# Supplementary Note: Residue Replacements in a Minibinder Against a Halobacterial Ester Cyclase

## Sequences and the site

The target is an ester cyclase from Halobacteria; the sequence may be one domain of the protein.

Target sequence: MATEDVGGTVAEPDEAVVEAFLTAFVAGDADRMSDLVTDDCVLHRPRWPLDTEGRAAIVELTEGNEGSFADVTVTVEQSVRSGDRIAAYATASGHNVGPMRMEGREIAPTGRRFEVPQFGIYRVEGGRIAETWVLADALGIVEQLDNLPTGPSAMTRIAVRQLRWRLGGRQRLH

Starting binder, a 78-residue minibinder: GKKISPILKELAELLEEMSPESREAFKEFLEIFSRLADELFDDDDDDDDDIIEIILEVILDALFIYHFVHNPFFFRRR

Predicted structure:
Amino acid sequence: MATEDVGGTVAEPDEAVVEAFLTAFVAGDADRMSDLVTDDCVLHRPRWPLDTEGRAAIVELTEGNEGSFADVTVTVEQSVRSGDRIAAYATASGHNVGPMRMEGREIAPTGRRFEVPQFGIYRVEGGRIAETWVLADALGIVEQLDNLPTGPSAMTRIAVRQLRWRLGGRQRLH
Amino acid sequence: GKKISPILKELAELLEEMSPESREAFKEFLEIFSRLADELFDDDDDDDDDIIEIILEVILDALFIYHFVHNPFFFRRR
Repeated sequence: MATEDVGGTVAEPDEAVVEAFLTAFVAGDADRMSDLVTDDCVLHRPRWPLDTEGRAAIVELTEGNEGSFADVTVTVEQSVRSGDRIAAYATASGHNVGPMRMEGREIAPTGRRFEVPQFGIYRVEGGRIAETWVLADALGIVEQLDNLPTGPSAMTRIAVRQLRWRLGGRQRLH
Repeated sequence: GKKISPILKELAELLEEMSPESREAFKEFLEIFSRLADELFDDDDDDDDDIIEIILEVILDALFIYHFVHNPFFFRRR
């Protein structure tokens, strides 16, 4: 055990911190995220070339999701703790009511819900996330939101939504 | 306006990174979507360039989503 936080007399389990972190990220809640991570927190993401380092960068990343999803729910289904690390299997869900933002493009909301598993290892210090190794089912999200371009028909559905979005539909869905 | 040339360049780059079978599916999509776009828009001098640009950006959106799903490392090299 690298650290047993003396403030660990706090009744709340490290699962609650992980759940809050994931919820804030999916909901785009930058203010909450700022309180949930350490100054030097590092997010490792195996499919991306660069880690996200530091509270400010993580808050900025979280802001990218603002307005994209409503009714966000994250539940830690199982966890295993060893020292200052917690491995967690979680389920994350949300209602796609606003655009997803990727690489300077807006992907039109579809009004659909997603529900996907999320796995990660989290190092927790003093009730805050200090380091993460996370893998999420991004393909599942894209598929459940009807944005998976599997053939000409699917590509056309996506394009029609993008056309409507760009022509003046840029409004949050109900 | 004069925004169409950069859009066409980006489109060409993204198409070159597709597999041959995906490129064929994308061509079928373009035929379908082009006919839909032609049916949706009348000729209007003030809107023609703007409409063409929007249509091309939509095509780019679809191609971007394809590459995000199928080739996440593609964007690291740009």

Every structure and every change in binding described here was computed, not measured: the changes reflect how a structure prediction model rated the interface of each variant. Whether any of these designs binds in reality is unknown.

The site on the target centered on a helical stretch from P152 to L167. Much of it was nonpolar (P152, M155, I158, A159, L163, L167), but Q162 and the positively charged R166 lay along it too. Beside it were the strand residues M102, R105 and I107, the loop residues R47, W48, E103, N147, L148, P149 and G151, and a second helical patch at A138, L139 and V142.

The starting binder met this surface mainly with two helices. On its helix 2, A25, F26, E28, F29 and F33 lined up along the target's P152 to L163. On its helix 3, E57 and D61 formed salt bridges with the target's R105 and R166, while V58, F64, I65, Y66, F68 and V69 made mostly nonpolar contacts. E10, on helix 1, also formed a salt bridge with R105.

Each step below made one or more replacements in the incumbent, meaning the best design up to that point. A variant predicted to bind better became the new incumbent; otherwise the incumbent stayed as it was.

## Helices 2 and 3 against the target's P152 to R166

Step 1 combined A25->N, on helix 2, with R76->P, in the C-terminal loop. Computed binding was essentially unchanged, and the starting design remained the incumbent. N25 kept the contact that A25 had made with the target's P152. At position 76, the arginine had rested against the target's P49, whereas the proline sat against E103. One modest loop contact was exchanged for another, which may be why the prediction hardly moved.

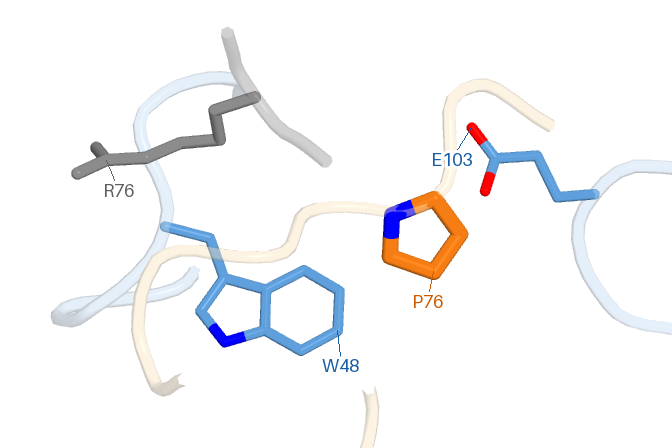
Close-up of R76->P, with the old side chain in gray, the new one in orange and the target's W48 and E103 in blue. Here and below, any dashes link polar atoms that lie close in one sampled model; only those that persist from model to model count as bonds in the text.

Step 2 brought together E28->Y and F29->W on helix 2 and A62->F on helix 3. The variant was a far poorer predicted binder, and the incumbent stayed. Before the change, E28 touched the target's P152, F29 covered P152, M155, T156 and A159, and A62 had no steady contact. Afterwards the model gave no trustworthy placement of the binder, so the new contacts cannot be read. Three larger aromatic side chains at once may have been too bulky for this closely packed region, but the step does not show which of them mattered.

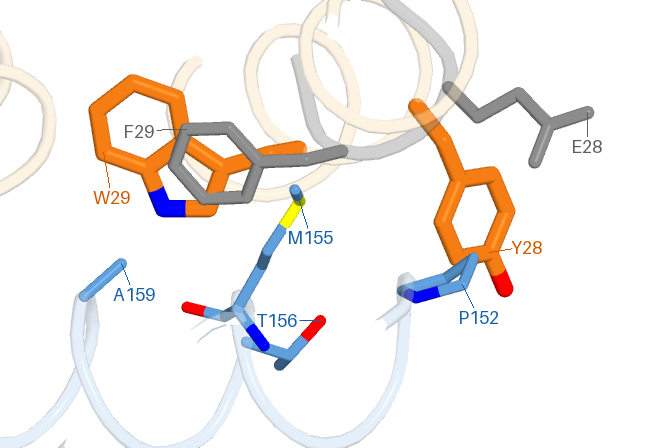
Close-up of F29->W and E28->Y, with the target's P152, M155, T156 and A159.

Step 3 paired A25->L on helix 2 with I65->T on helix 3. This variant was predicted to bind worse than the incumbent, which was kept. L25 left P152 and lay against the target's G151 and M155 instead. I65 had been firmly packed on I107 and P149; T65 made only glancing contact with those two residues and with N147 and I158. Threonine is smaller and more polar than isoleucine, so weaker nonpolar packing at position 65 is a plausible cause, though the leucine at 25 may have contributed.

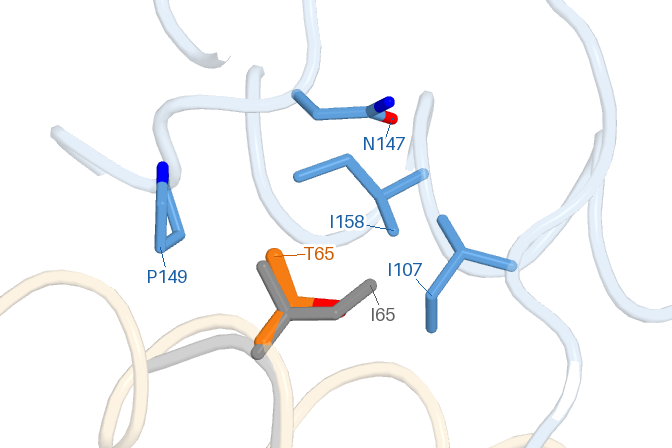
Close-up of I65->T, with the target's I107, N147, P149 and I158.

Step 4 made three replacements: E28->I on helix 2, and L60->E and D61->Y on helix 3. Computed binding went down by a large margin, and the incumbent was unchanged. In the incumbent, L60 packed on the target's R105, while D61 formed salt bridges with R105 and R166 and a hydrogen bond to Q162. The variant's pose was again too uncertain for its contacts to be interpreted. Tyrosine has no negative charge to offer the two arginines, which probably hurt, but the effects of the three replacements cannot be separated.

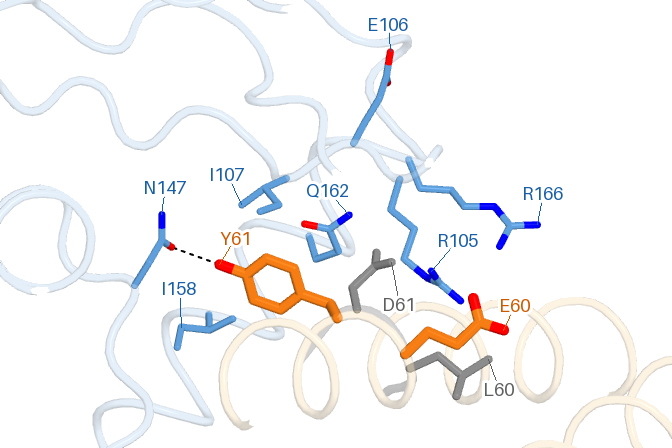
Close-up of D61->Y and L60->E, with the target's R105, E106, I107, N147, I158, Q162 and R166.

## The C-terminal end of the binder

Step 5 joined P72->Y and F73->L, neighbors near the end of helix 3. The pair was predicted to bind better and became the new incumbent. P72 had only brushed the target's R47; Y72 brushed both R47 and A138. F73 had no steady contact, whereas the backbone of L73 formed a hydrogen bond to R47. The added contacts near R47 may account for the gain, which belongs to the pair and not to either residue alone.

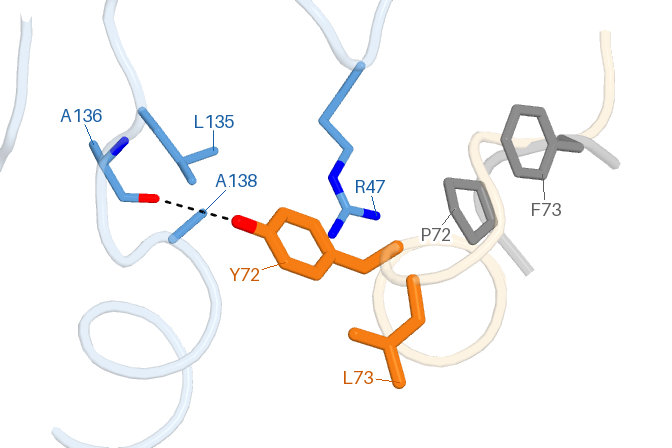
Close-up of P72->Y and F73->L, with the old binder laid onto the new pose and the target's R47, L135, A136 and A138.

Step 6 tested F75->L and R78->Y, both in the C-terminal loop. The prediction was level with the incumbent, which was retained. F75 had packed on the target's R47, and L75 lost that contact; position 78 had no steady contact before or after. Elsewhere, the binder's E10 formed a salt bridge with R105 that was absent from the incumbent's model. The F75 contact therefore appeared to be dispensable, at least in this combination.

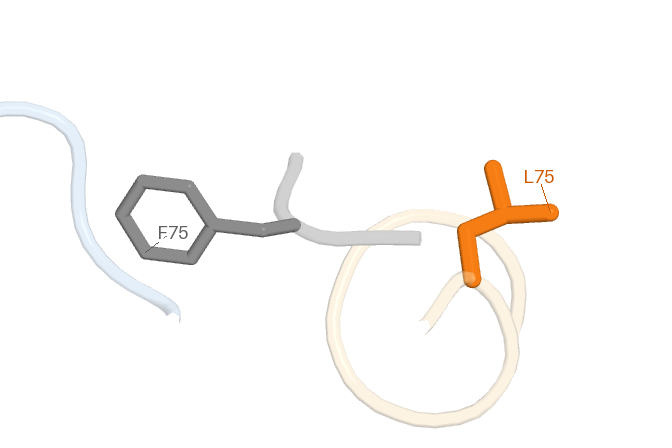
Close-up of F75->L, with the old binder laid onto the new pose and no target residue close enough to be drawn.

## The charged and nonpolar face of helix 3

Step 7 coupled E57->S with V58->I on helix 3. The result was a far poorer predicted binder, so the incumbent held its place. E57 had formed a salt bridge with the target's R105 and packed on R166; S57 only grazed R166. I58 kept all of V58's contacts, with A159, Q162 and L163, and added R166. E10 again paired with R105, but this did not rescue the prediction. Since serine carries no charge, loss of the acid at 57 is the likelier cause, although the isoleucine was not tested separately.

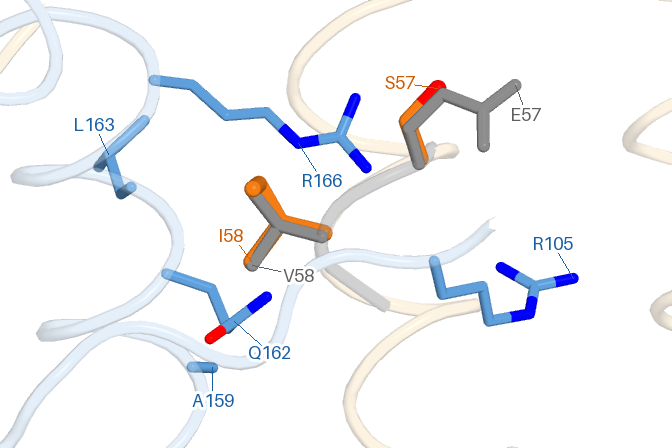
Close-up of V58->I and E57->S, with the target's R105, A159, Q162, L163 and R166.

Step 8 gathered A25->D and L36->I, on helix 2, with D50->E, on helix 3. Computed binding went up, and this variant became the new incumbent. D25 touched the target's P152, just as A25 had. I36 kept the slight contacts of L36 with T156 and V160, and position 50 touched nothing steadily in either version. The E10 salt bridge with R105 was present in this model. The contacts at the replaced positions barely differed, so they do not explain the gain, and it cannot be assigned to any one of the three.

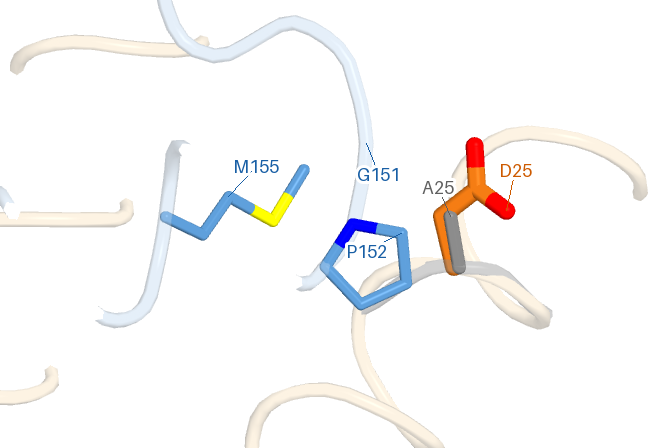
Close-up of A25->D, with the target's G151, P152 and M155.

Step 9 placed F64->V, on helix 3, alongside R78->Q in the C-terminal loop. The predicted binding was about the same, and the incumbent was not replaced. F64 had packed on the target's M102, E103 and R105; V64 gave up M102 but held the other two. Position 78 remained without a steady contact. The smaller side chain may have kept enough of the original packing to leave the prediction level.

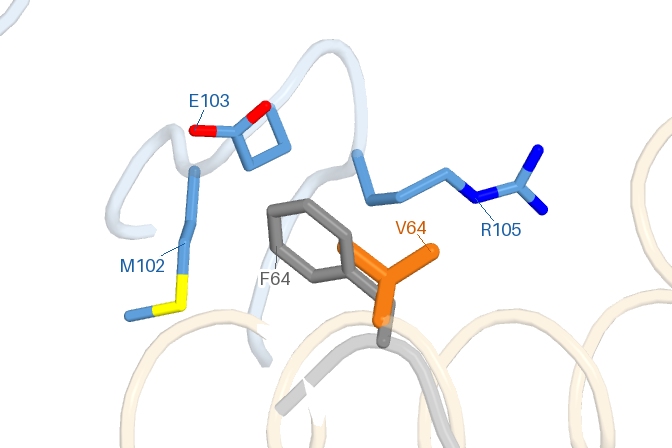
Close-up of F64->V, with the target's M102, E103 and R105.

Step 10 united F33->L on helix 2 with D61->E on helix 3. The variant was predicted to bind far worse, and the incumbent stayed. F33 had packed on the target's A159, V160 and L163, but L33 only skimmed A159. E61 kept the salt bridge with R166 and the hydrogen bond to Q162 but lost the salt bridge with R105. Nearby, I54 lost its contact with L167, while I65 gained one with I158. Both the lost aromatic packing and the lost charge pairing could have contributed, and the step does not divide the blame.

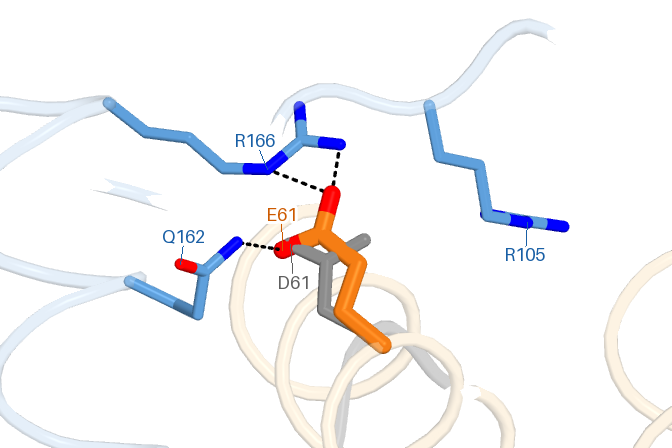
Close-up of D61->E, with the target's R105, Q162 and R166.

## The edge of the site near W48, M102 and P149

Step 11 was a single replacement, F68->L, on helix 3. It made no real difference to computed binding, and the incumbent carried on. F68 had packed on the target's M102; L68 packed on M102 and also on W48, and I65 gained a contact with I158. Leucine is nonpolar like phenylalanine, which probably explains why it served about as well here.

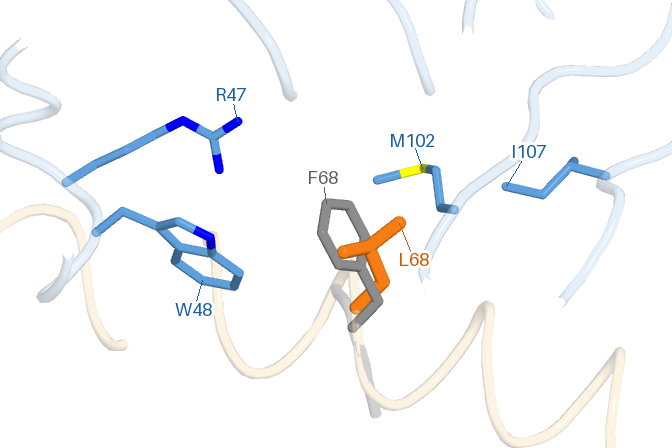
Close-up of F68->L, with the target's R47, W48, M102 and I107.

Step 12 linked Y66->W, on helix 3, with F74->I, in the loop that follows. Predicted binding was again much the same, so the incumbent was kept. W66 still packed on the target's P149 but no longer on M155, and I74 lost the contact that F74 had made with L139. These losses at the rim seem to have mattered little to the prediction.

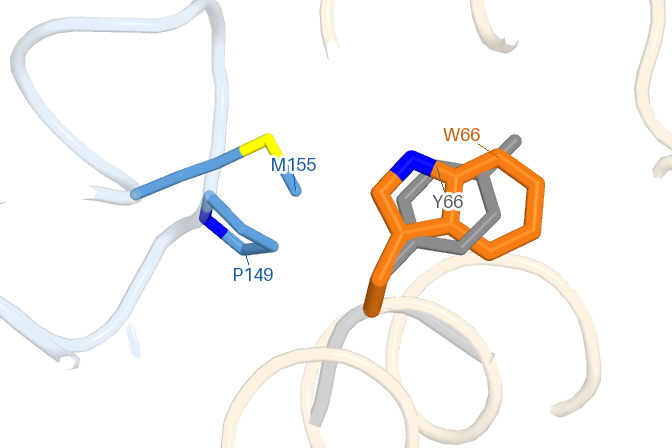
Close-up of Y66->W, with the target's P149 and M155.

## The helix 2 and helix 3 surface around M155

Step 13 was A62->V alone, on helix 3. This variant was a better predicted binder and became the new incumbent. A62 had made no steady contact, whereas V62 packed on the target's M155, I158 and A159. D25 also gained a contact with G151, while the E10 salt bridge with R105 and V69's contact with P149 disappeared. Valine is larger than alanine and still nonpolar, so it probably filled space beside this nonpolar patch.

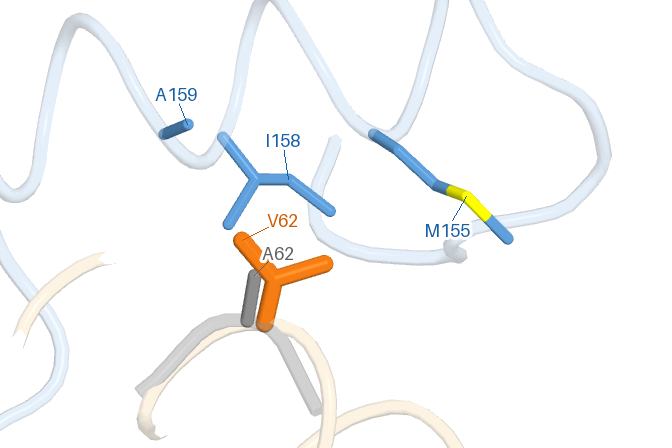
Close-up of A62->V, with the target's M155, I158 and A159.

Step 14 put D25->E and F29->Y together on helix 2. Computed binding fell, and the incumbent was left in place. E25 kept P152 but lost the target's G151. Y29 held all four of F29's contacts, with P152, M155, T156 and A159, and F74 lost its contact with L139. Tyrosine's added hydroxyl may sit poorly in largely nonpolar surroundings, but the longer acid at 25 is an equally open explanation.

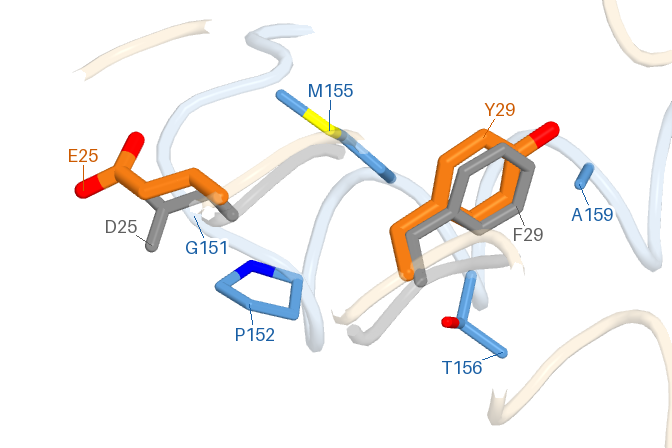
Close-up of F29->Y and D25->E, with the target's G151, P152, M155, T156 and A159.

Step 15 changed only F29->V. The variant was predicted to bind worse, and the incumbent stood. V29 kept the target's M155 but lost P152, T156 and A159. Contacts also vanished elsewhere: F41 no longer packed on L163 or L167, nor V62 on M155, although D25 gained M155 and V69 gained P149. Valine is much smaller than phenylalanine and probably could not cover the same surface.

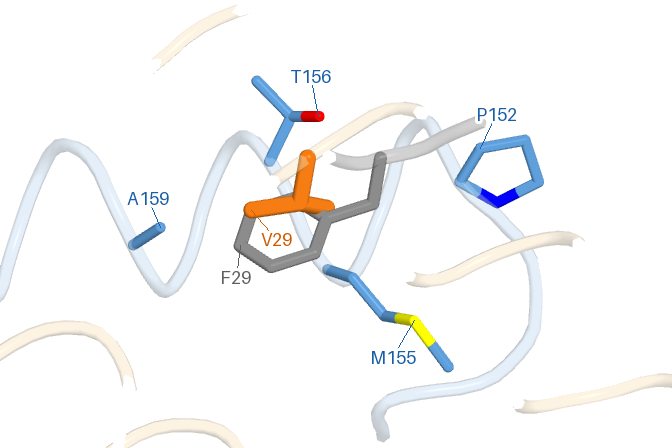
Close-up of F29->V, with the target's P152, M155, T156 and A159.

## The final design

The best design overall was the incumbent from step 13. It carried P72->Y, F73->L, A25->D, L36->I, D50->E and A62->V, and was predicted to bind far better than the starting design, with a confidently modelled interface.

Final binder: GKKISPILKELAELLEEMSPESREDFKEFLEIFSRIADELFDDDDDDDDEIIEIILEVILDVLFIYHFVHNYLFFRRR

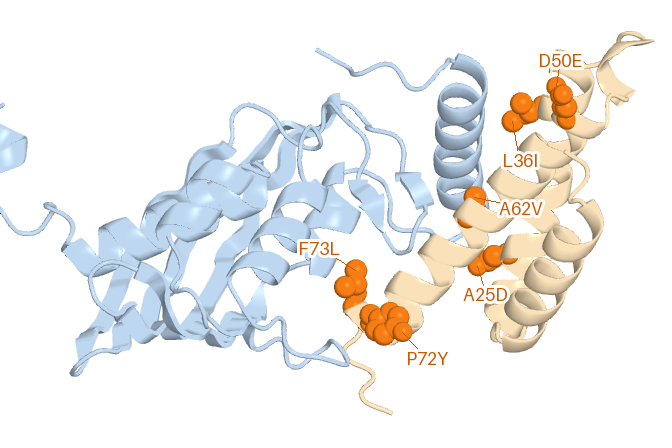
The whole final complex, with the target in pale blue, the binder in pale orange and the side chains that differ from the start as orange spheres.

## What this target wants from a binder

The predictions favored a nonpolar helix 2 face against the target's P152 to L163. Position 29 carried the clearest requirement: phenylalanine was favored, and valine alone lowered computed binding. Tyrosine and tryptophan also appeared in poorer variants, though never by themselves. Phenylalanine at 33 looked valuable too, but its replacement by leucine was tested only together with D61->E.

On helix 3, the predictions favored acids at 57 and 61, facing the target's R105 and R166. Every variant that altered either position was predicted to bind far worse, always with other replacements present. Even glutamate at 61 lost one salt bridge, so both charge and side-chain length may matter. The E10 salt bridge with R105 was a poor guide: it appeared in a far weaker predicted binder and was missing from the best one.

Position 62 favored a compact nonpolar side chain, with valine better than alanine in a direct comparison. Position 65 probably needs a nonpolar residue as well, since threonine there coincided with a loss. At 25, aspartate was part of a favorable trio and asparagine was tolerated in a pair, while leucine and glutamate appeared in poorer pairs; none was tested alone.

The rim was more forgiving. Leucine at 68 was neutral by itself, and changes at 64, 66, 74, 75, 76 and 78 were neutral in pairs. Tyrosine at 72 with leucine at 73 was favored as a pair near R47. What the predictions advise against is removing the acids that face the arginines, shrinking the phenylalanine at 29, or crowding several large aromatics into the packed center at once.